Q: The target is L-carnitine dehydrogenase from Aeoliella.

Target sequence: MLLKPSIEQIKQLPHTYEADIPSDYLDEMGHMNVMWYTHLYGQGIRGFLNSVGFDRQYIEEQRCGTFALEKHVRYLSEVRVGENVAVYTRLVDCNGRLYHLMQYLVNETQQKLASTMETVSAHVDLNHRRMAEMPPHLTEAFEATAATHAELDWKSATCGVMGIR

Starting binder: MEFSEKREGNEIEVFADGILVGYIFAFPKLVGYNFSQAWYQMESEDDKKEIAKFVKKKAREWAKELNQ

In silico complex, binder last:
């Protein structure tokens, strides 16, 4: 029942990171090393956070950050040397303290979905090292983004056992 | 529009008409990019495309330099 979304559907989302894969990033089997997927998704999360104003300036001025609580990764097709990849990010849900993302790693060269990463993350007060409510302006930006992404008429392909409700 | 850049180590910040619009990162030979909130909030699709084209070109130039 869980079908992966099409490339056309995924591209309705903002891309939040893009890069060409250098030769050093494949293992001896010719597959992209799992650690580099984590890096690509981390950069995609940063791009998403920039888009809602949870950027470097916010982190430095408010002394707040993020803490990943859960991750679920699927590896669907290979990526090869020199191929171009992009991360597209969907905000599935948010509640002022937690947010639920689904990210799609698209092999742009082959026009294939290479991987997905689902995360639940927390807004954290770095001074007290605990979960904290976002200020209203950030909550509003997250909620506006979630509403826009919810208008998309296709399923995000979440794993079914993660969420913030 | 007029582009400028600020490079610090393995990062380049890209400005369009003085506004921070994008980021390019090298790590160590993987060069990728993403954008600022200002870019996502731009209403002109032509301006957004022009900026994205410039950022992508700069990232690819840097990647060639680092991989050769």
């Amino acid at each position: 029942m869980l079908l992966k979304p099409s490339i056309e559907q995924i591209k309705q989302l903002p891309h939040t990171y893009e890069a060409d894969i250098p030769s050093d990033y494949l293992d001896e089997m010719g597959h992209m090393n799992v650690m580099w997927y984590t890096h690509l998704y981390g950069q995609g999360i940063r791009g998403f956070l920039n888009s809602v104003g949870f950027d470097r300036q916010y982190i430095e001025e408010q002394r707040c950050g993020t803490f990943a609580l859960e991750k679920h990764v699927r590896y669907l097709s290979e990526v090869r040397v020199g191929e171009n990849v992009a991360v597209y990010t969907r905000l599935v849900d948010c509640n002022g303290r937690l947010y639920h993302l689904m990210q799609y790693l698209v092999n742009e060269t082959q026009q294939k979905l290479a991987s997905t990463m689902e995360t639940v993350s927390a807004h954290v007060d770095l001074n007290h090292r605990r979960m904290a409510e976002m200020p209203p302006h950030l909550t509003e930006a997250f909620e506006a983004t979630a509403a826009t992404h919810a208008e998309l008429d296709w399923k995000s392909a979440t794993c079914g056992v993660m969420g913030i409700r | 529009m007029e582009f400028s850049e600020k490079r610090e180590g393995n990062e380049i910040e890209v400005f369009a008409d003085g506004i921070l619009v994008g980021y390019i990162f090298a790590f160590p030979k993987l060069v990728g990019y993403n954008f600022s909130q200002a870019w996502y909030q731009m209403e002109s699709e032509d301006d957004k495309k022009e900026i994205a084209k410039f950022v992508k070109k700069k990232a690819r130039e840097w990647a060639k330099e680092l991989n050769q």

All structures here are modeled, so every effect on binding is a prediction, not a measurement.

What does Y33P/Q37E do to the binder?

A: It is predicted to weaken binding greatly. Y33, on strand 4, pairs its backbone with target E18, and Q37, on helix 1, rests against target G53. The design has no reliable placement, but proline lacks an amide hydrogen and may disrupt that pairing.

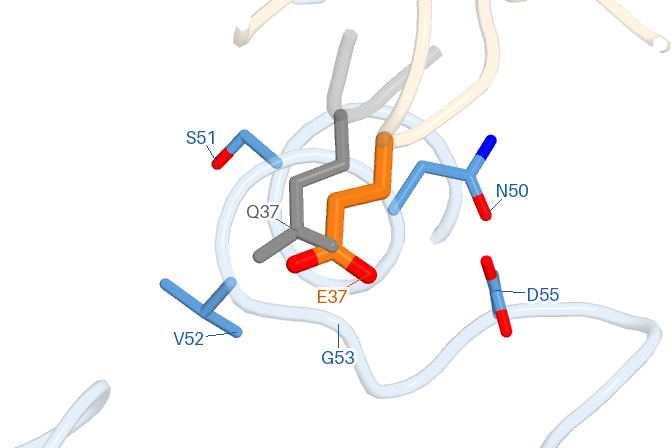
Q37E near target S51 and G53, with the old side chain gray, the new one orange and target residues blue. These views use one predicted model apiece and draw its polar contacts as dashes; the text follows the consensus of the predictions, so the two can differ.

Q: What about F27H/K29V/R60Y?

A: It badly underperforms in silico. On strand 3, H27 still meets target W36 and H39, but the loop replacement K29V and helix 2's R60Y remove salt bridges to target D24 and D20, respectively. Losing those charge pairs plausibly contributes.

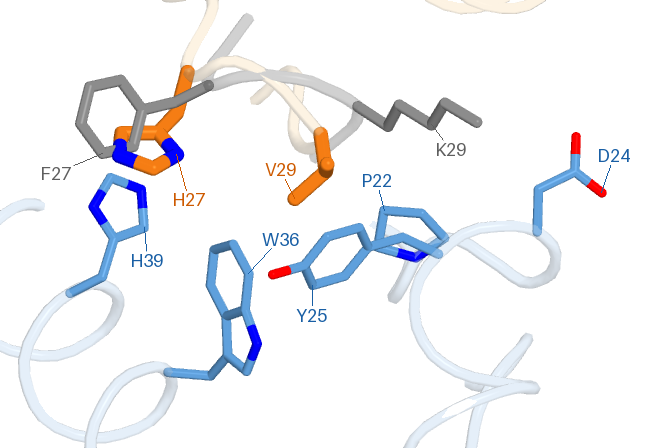
K29V and F27H near target P22, D24, W36 and H39.

Q: And F25W/F27Y/N34A?

A: This is predicted to be very damaging. W25, on strand 3, spreads across target Y17, Q43, R46 and G47, while A34 loses asparagine's hydrogen bond to the target's Q43 backbone. The added contacts leave the size of the drop unexplained.

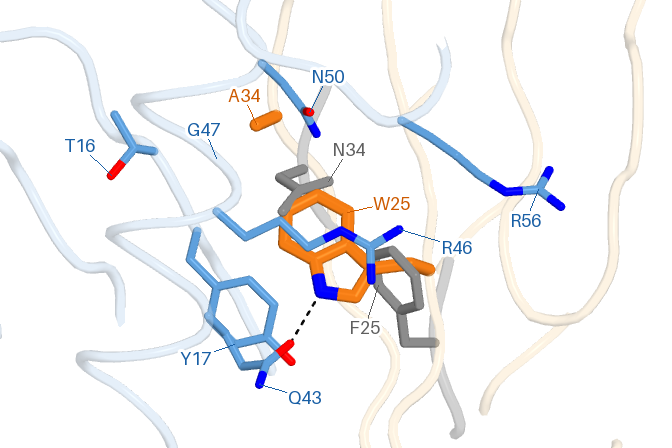
F25W and N34A near target Y17, Q43 and G47.

Q: How does F27Q/G32S/Y33I fare?

A: Predicted binding is far weaker, with no trustworthy pose. The rings that lie against target W36, H39 and E18 are gone, and serine may crowd strand 4 where glycine skims target Y17 through A19.

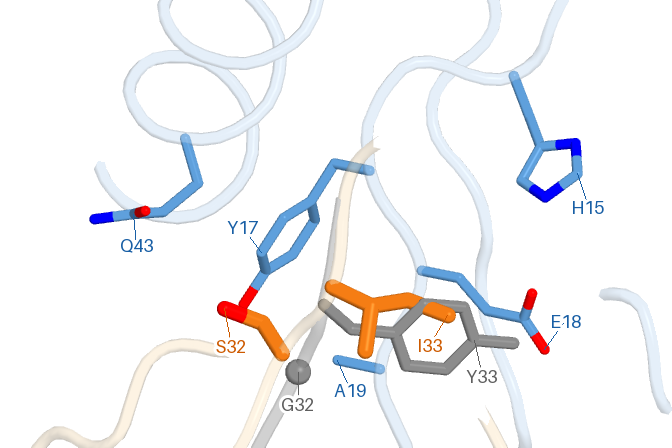
Y33I and G32S near target Y17, E18 and A19.

Q: What happens with Y33K/Q37M?

A: It too is predicted to be severely damaging, so the starting binder remains the parent sequence. Removing the ring beside target E18 may matter, but the pose is too uncertain to show what either new side chain does.

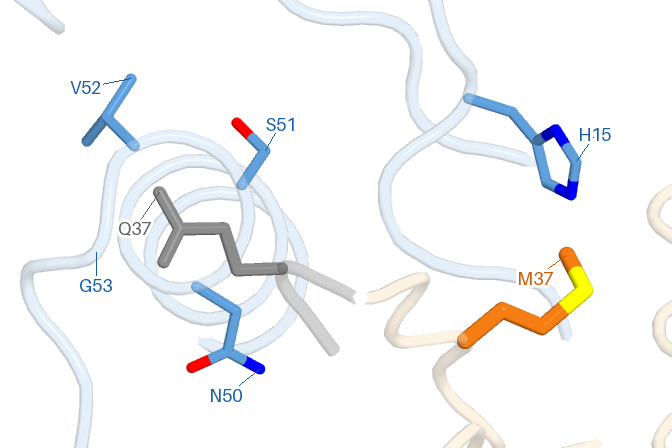
Q37M, overlaid on the parent's pose, near target S51 and G53.

Q: And E5M/F25E/Y40H?

A: This is predicted to strengthen binding and becomes the parent sequence. M5, on strand 1, makes no lasting contact, and E25 only grazes the target. On helix 1, H40 stays against target S51 but loses tyrosine's hydrogen bond to target H15. Elsewhere, binder Y23 reaches target N50, and binder L30 gains contacts with target I21 and Y25. No single replacement clearly explains the gain.

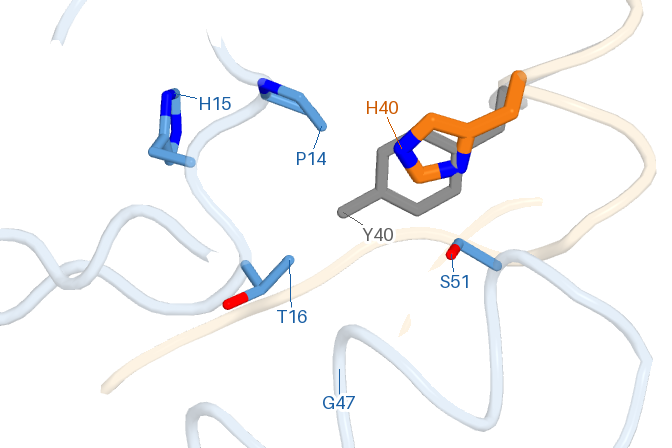
Y40H near target H15 and S51.

Q: What does E25Q/L30I do?

A: It is predicted to be tolerated, with no real change, and is not kept. Q25 merely brushes target Q43. On strand 4, I30 loses target A19 and I21 but still touches P22 and Y25, perhaps enough hydrophobic contact.

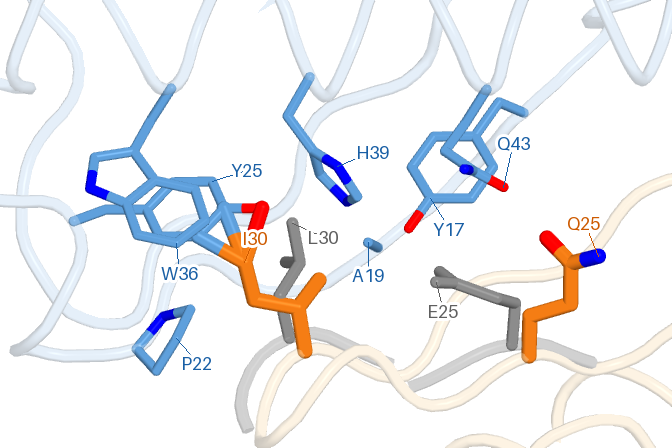
L30I and E25Q near target P22, Y25 and Q43.

Q: How about E25D/P28G?

A: It outperforms the parent sequence in silico and takes its place. The shorter aspartate lies against target Y17 and hydrogen-bonds to it, and the binder's G32 backbone bonds to Y17 too. The loop gives up only proline's faint contacts, and glycine's flexibility may help the strands settle. Either replacement could be responsible.

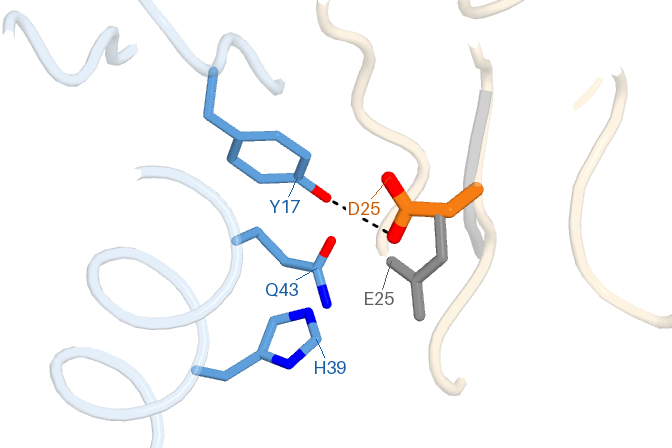
E25D near target Y17, H39 and Q43.

Q: And E11N/L30Y?

A: Binding is predicted to weaken sharply. Position 11, on strand 2, has no stable contact before or after. Y30 reaches further, to target W36, H39 and L40, but binder D25 loses target Y17, suggesting that the larger ring displaces a useful interaction.

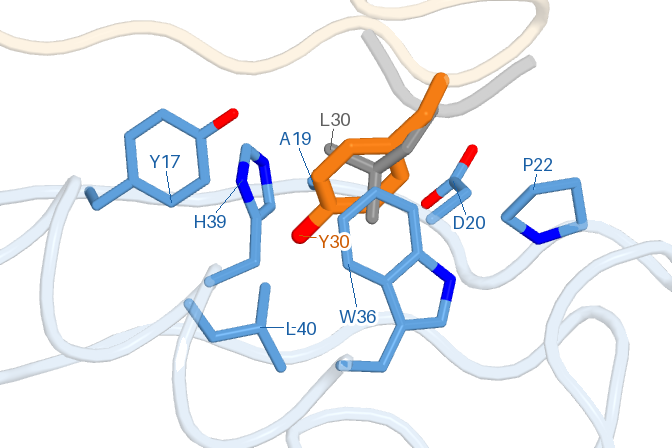
L30Y near target Y17, W36, H39 and L40.

Q: What comes of Y23R/R60Q?

A: It falls far below the parent sequence in silico and cannot be placed reliably. Strand 3 loses the ring that meets target N50, and neutral glutamine cannot reproduce R60's salt bridge to target D20. Either loss may be costly.

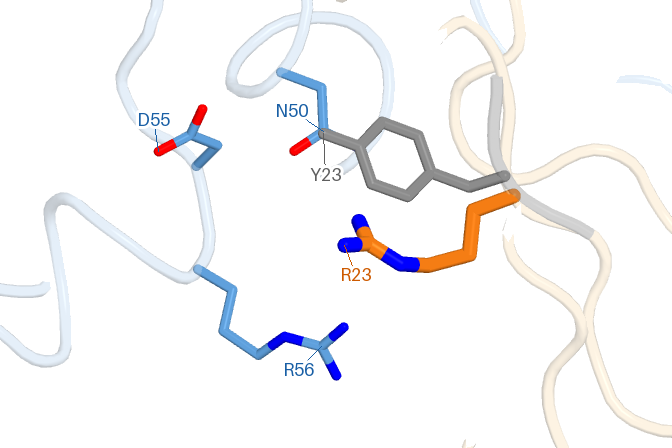
Y23R, overlaid on the parent's pose, near target N50 and R56.

Q: What about Y33F/N34S?

A: This is predicted to be advantageous, and both replacements join the parent sequence. F33 loses a hydrogen bond to target E18 but keeps the backbone pairing and packing, and also meets target H15. The small S34 trades target G47 and N50 for Y17. Together they may seat strand 4 better along the target's strand.

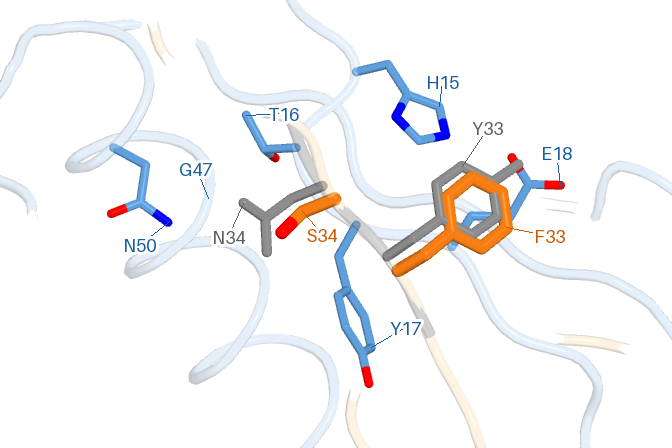
Y33F and N34S near target H15, Y17 and E18.

Q: And E13F/L30N/R60E?

A: A large loss of binding is predicted. F13, on strand 2, touches target R56 without glutamate's salt bridge, and E60 loses the bridge to target D20, whose charge it now shares. N30 leaves target A19 and hydrogen-bonds to target Y17 and H39, apparently without compensating.

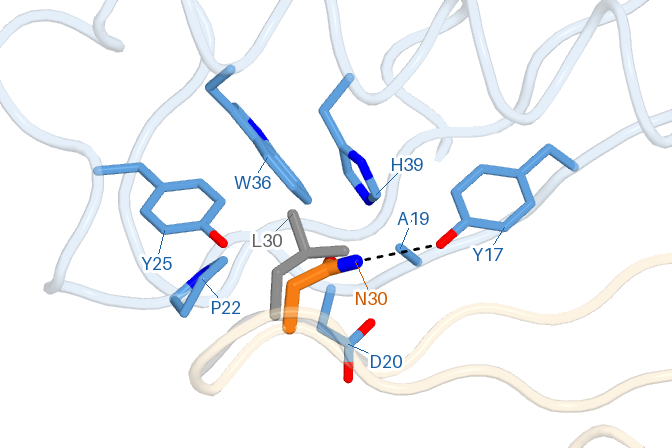
L30N near target Y17, A19, P22 and H39.

Q: How does E11W/D25H do?

A: It underperforms heavily in silico. In the current parent, E11 forms salt bridges with target R46 and R56, whereas W11 only leans on R46. H25 shifts from target Y17 to Q43, and binder G32 and S34 lose Y17 too. Two anchors seem to suffer at once.

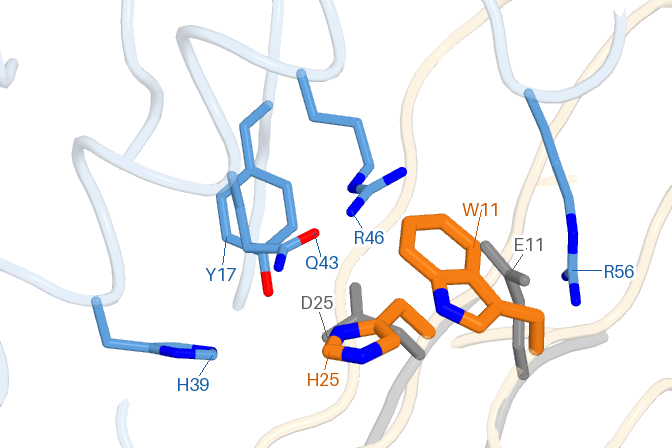
D25H and E11W near target Y17, Q43, R46 and R56.

Q: What does K29N/G32R do?

A: It is predicted to be highly damaging, and no dependable pose emerges. In the parent, K29 lies against target P22 and D24, and the G32 backbone bonds to target Y17. Arginine may be too bulky for that close approach.

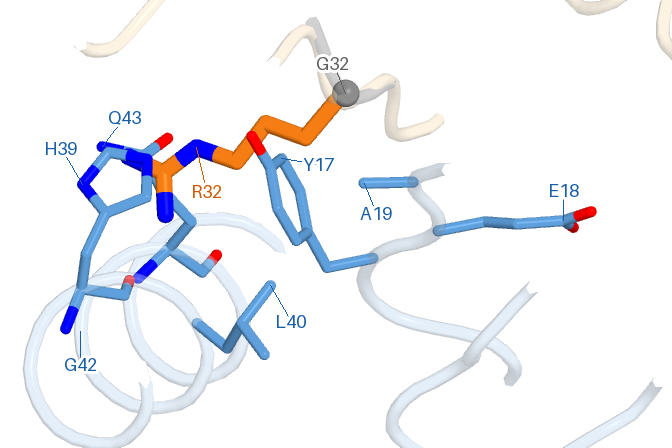
G32R, overlaid on the parent's pose, near target Y17 and H39.

Q: And F27Y/K56H?

A: Modeled binding is much weaker. Y27 keeps target H39 and adds contacts with target Y25 and W36, but H56, on helix 2, loses lysine's salt bridge to target E18. Binder E13 also loses its bridge to target R56. The lost charge pairs may outweigh the gains.

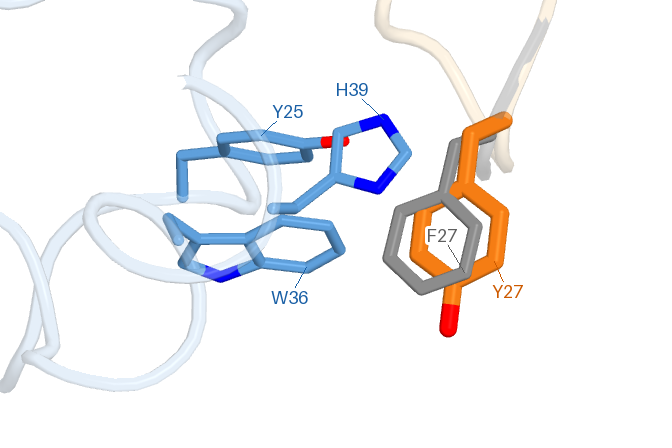
F27Y near target Y25, W36 and H39.

Q: What about F27H/F33V?

A: It is predicted to weaken binding. H27 still touches target H39, and V33 retains the backbone pairing with target E18 but no longer reaches target H15. Valine's shorter reach is a plausible cause, though H27 may contribute.

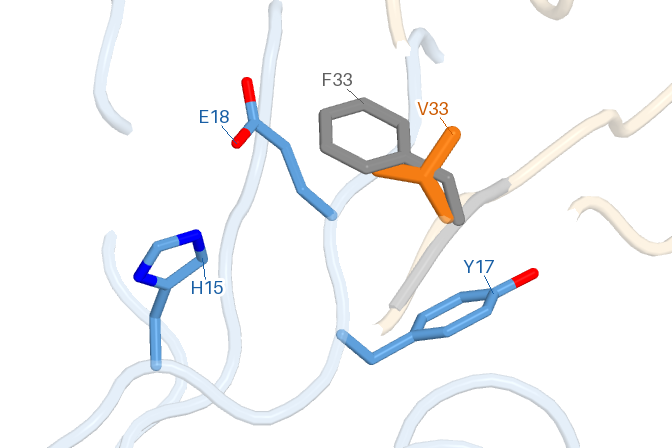
F33V near target H15, Y17 and E18.

Q: Which design is best overall?

A: The one carrying E5M/F25D/P28G/Y33F/N34S/Y40H, which far outperforms the starting binder in silico and has a confidently modeled interface.

Its sequence: MEFSMKREGNEIEVFADGILVGYIDAFGKLVGFSFSQAWHQMESEDDKKEIAKFVKKKAREWAKELNQ

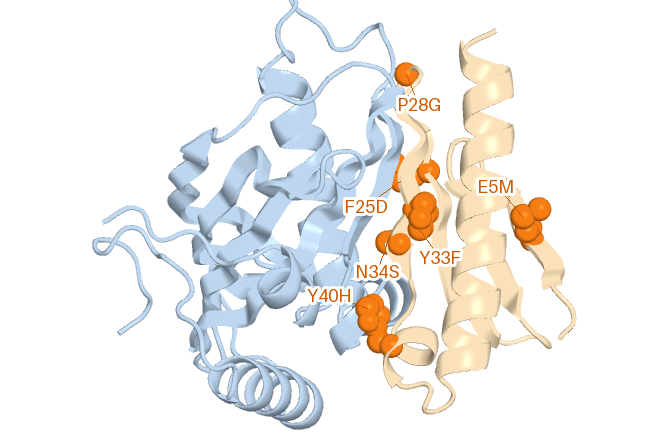
The whole final complex, with the target pale blue, the binder pale orange and side chains that differ from the start as orange spheres.

Q: What does this target want from a binder?

A: The predictions favor pairing strand 4 with the backbone of target E18, with phenylalanines at binder positions 33 and 35 against target H15. Around target Y17, they favor compact binder residues: aspartate at 25, glycine at 32 and serine at 34. An aliphatic side chain at 30 suits target P22, while rings at 23, 27 and 40 meet target N50, H39 and S51, respectively.

Complementary charges complete the modeled interface. Binder E8, E11 and E13 pair with target R56, E11 also with R46, and binder K56 and R60 pair with target E18 and D20.

The predictions disfavor designs that remove those charges, lose the ring at 33, or put bulky residues at 25, 30 or 32, even when contacts are added. Because every design combines replacements, these preferences at single positions remain inferences.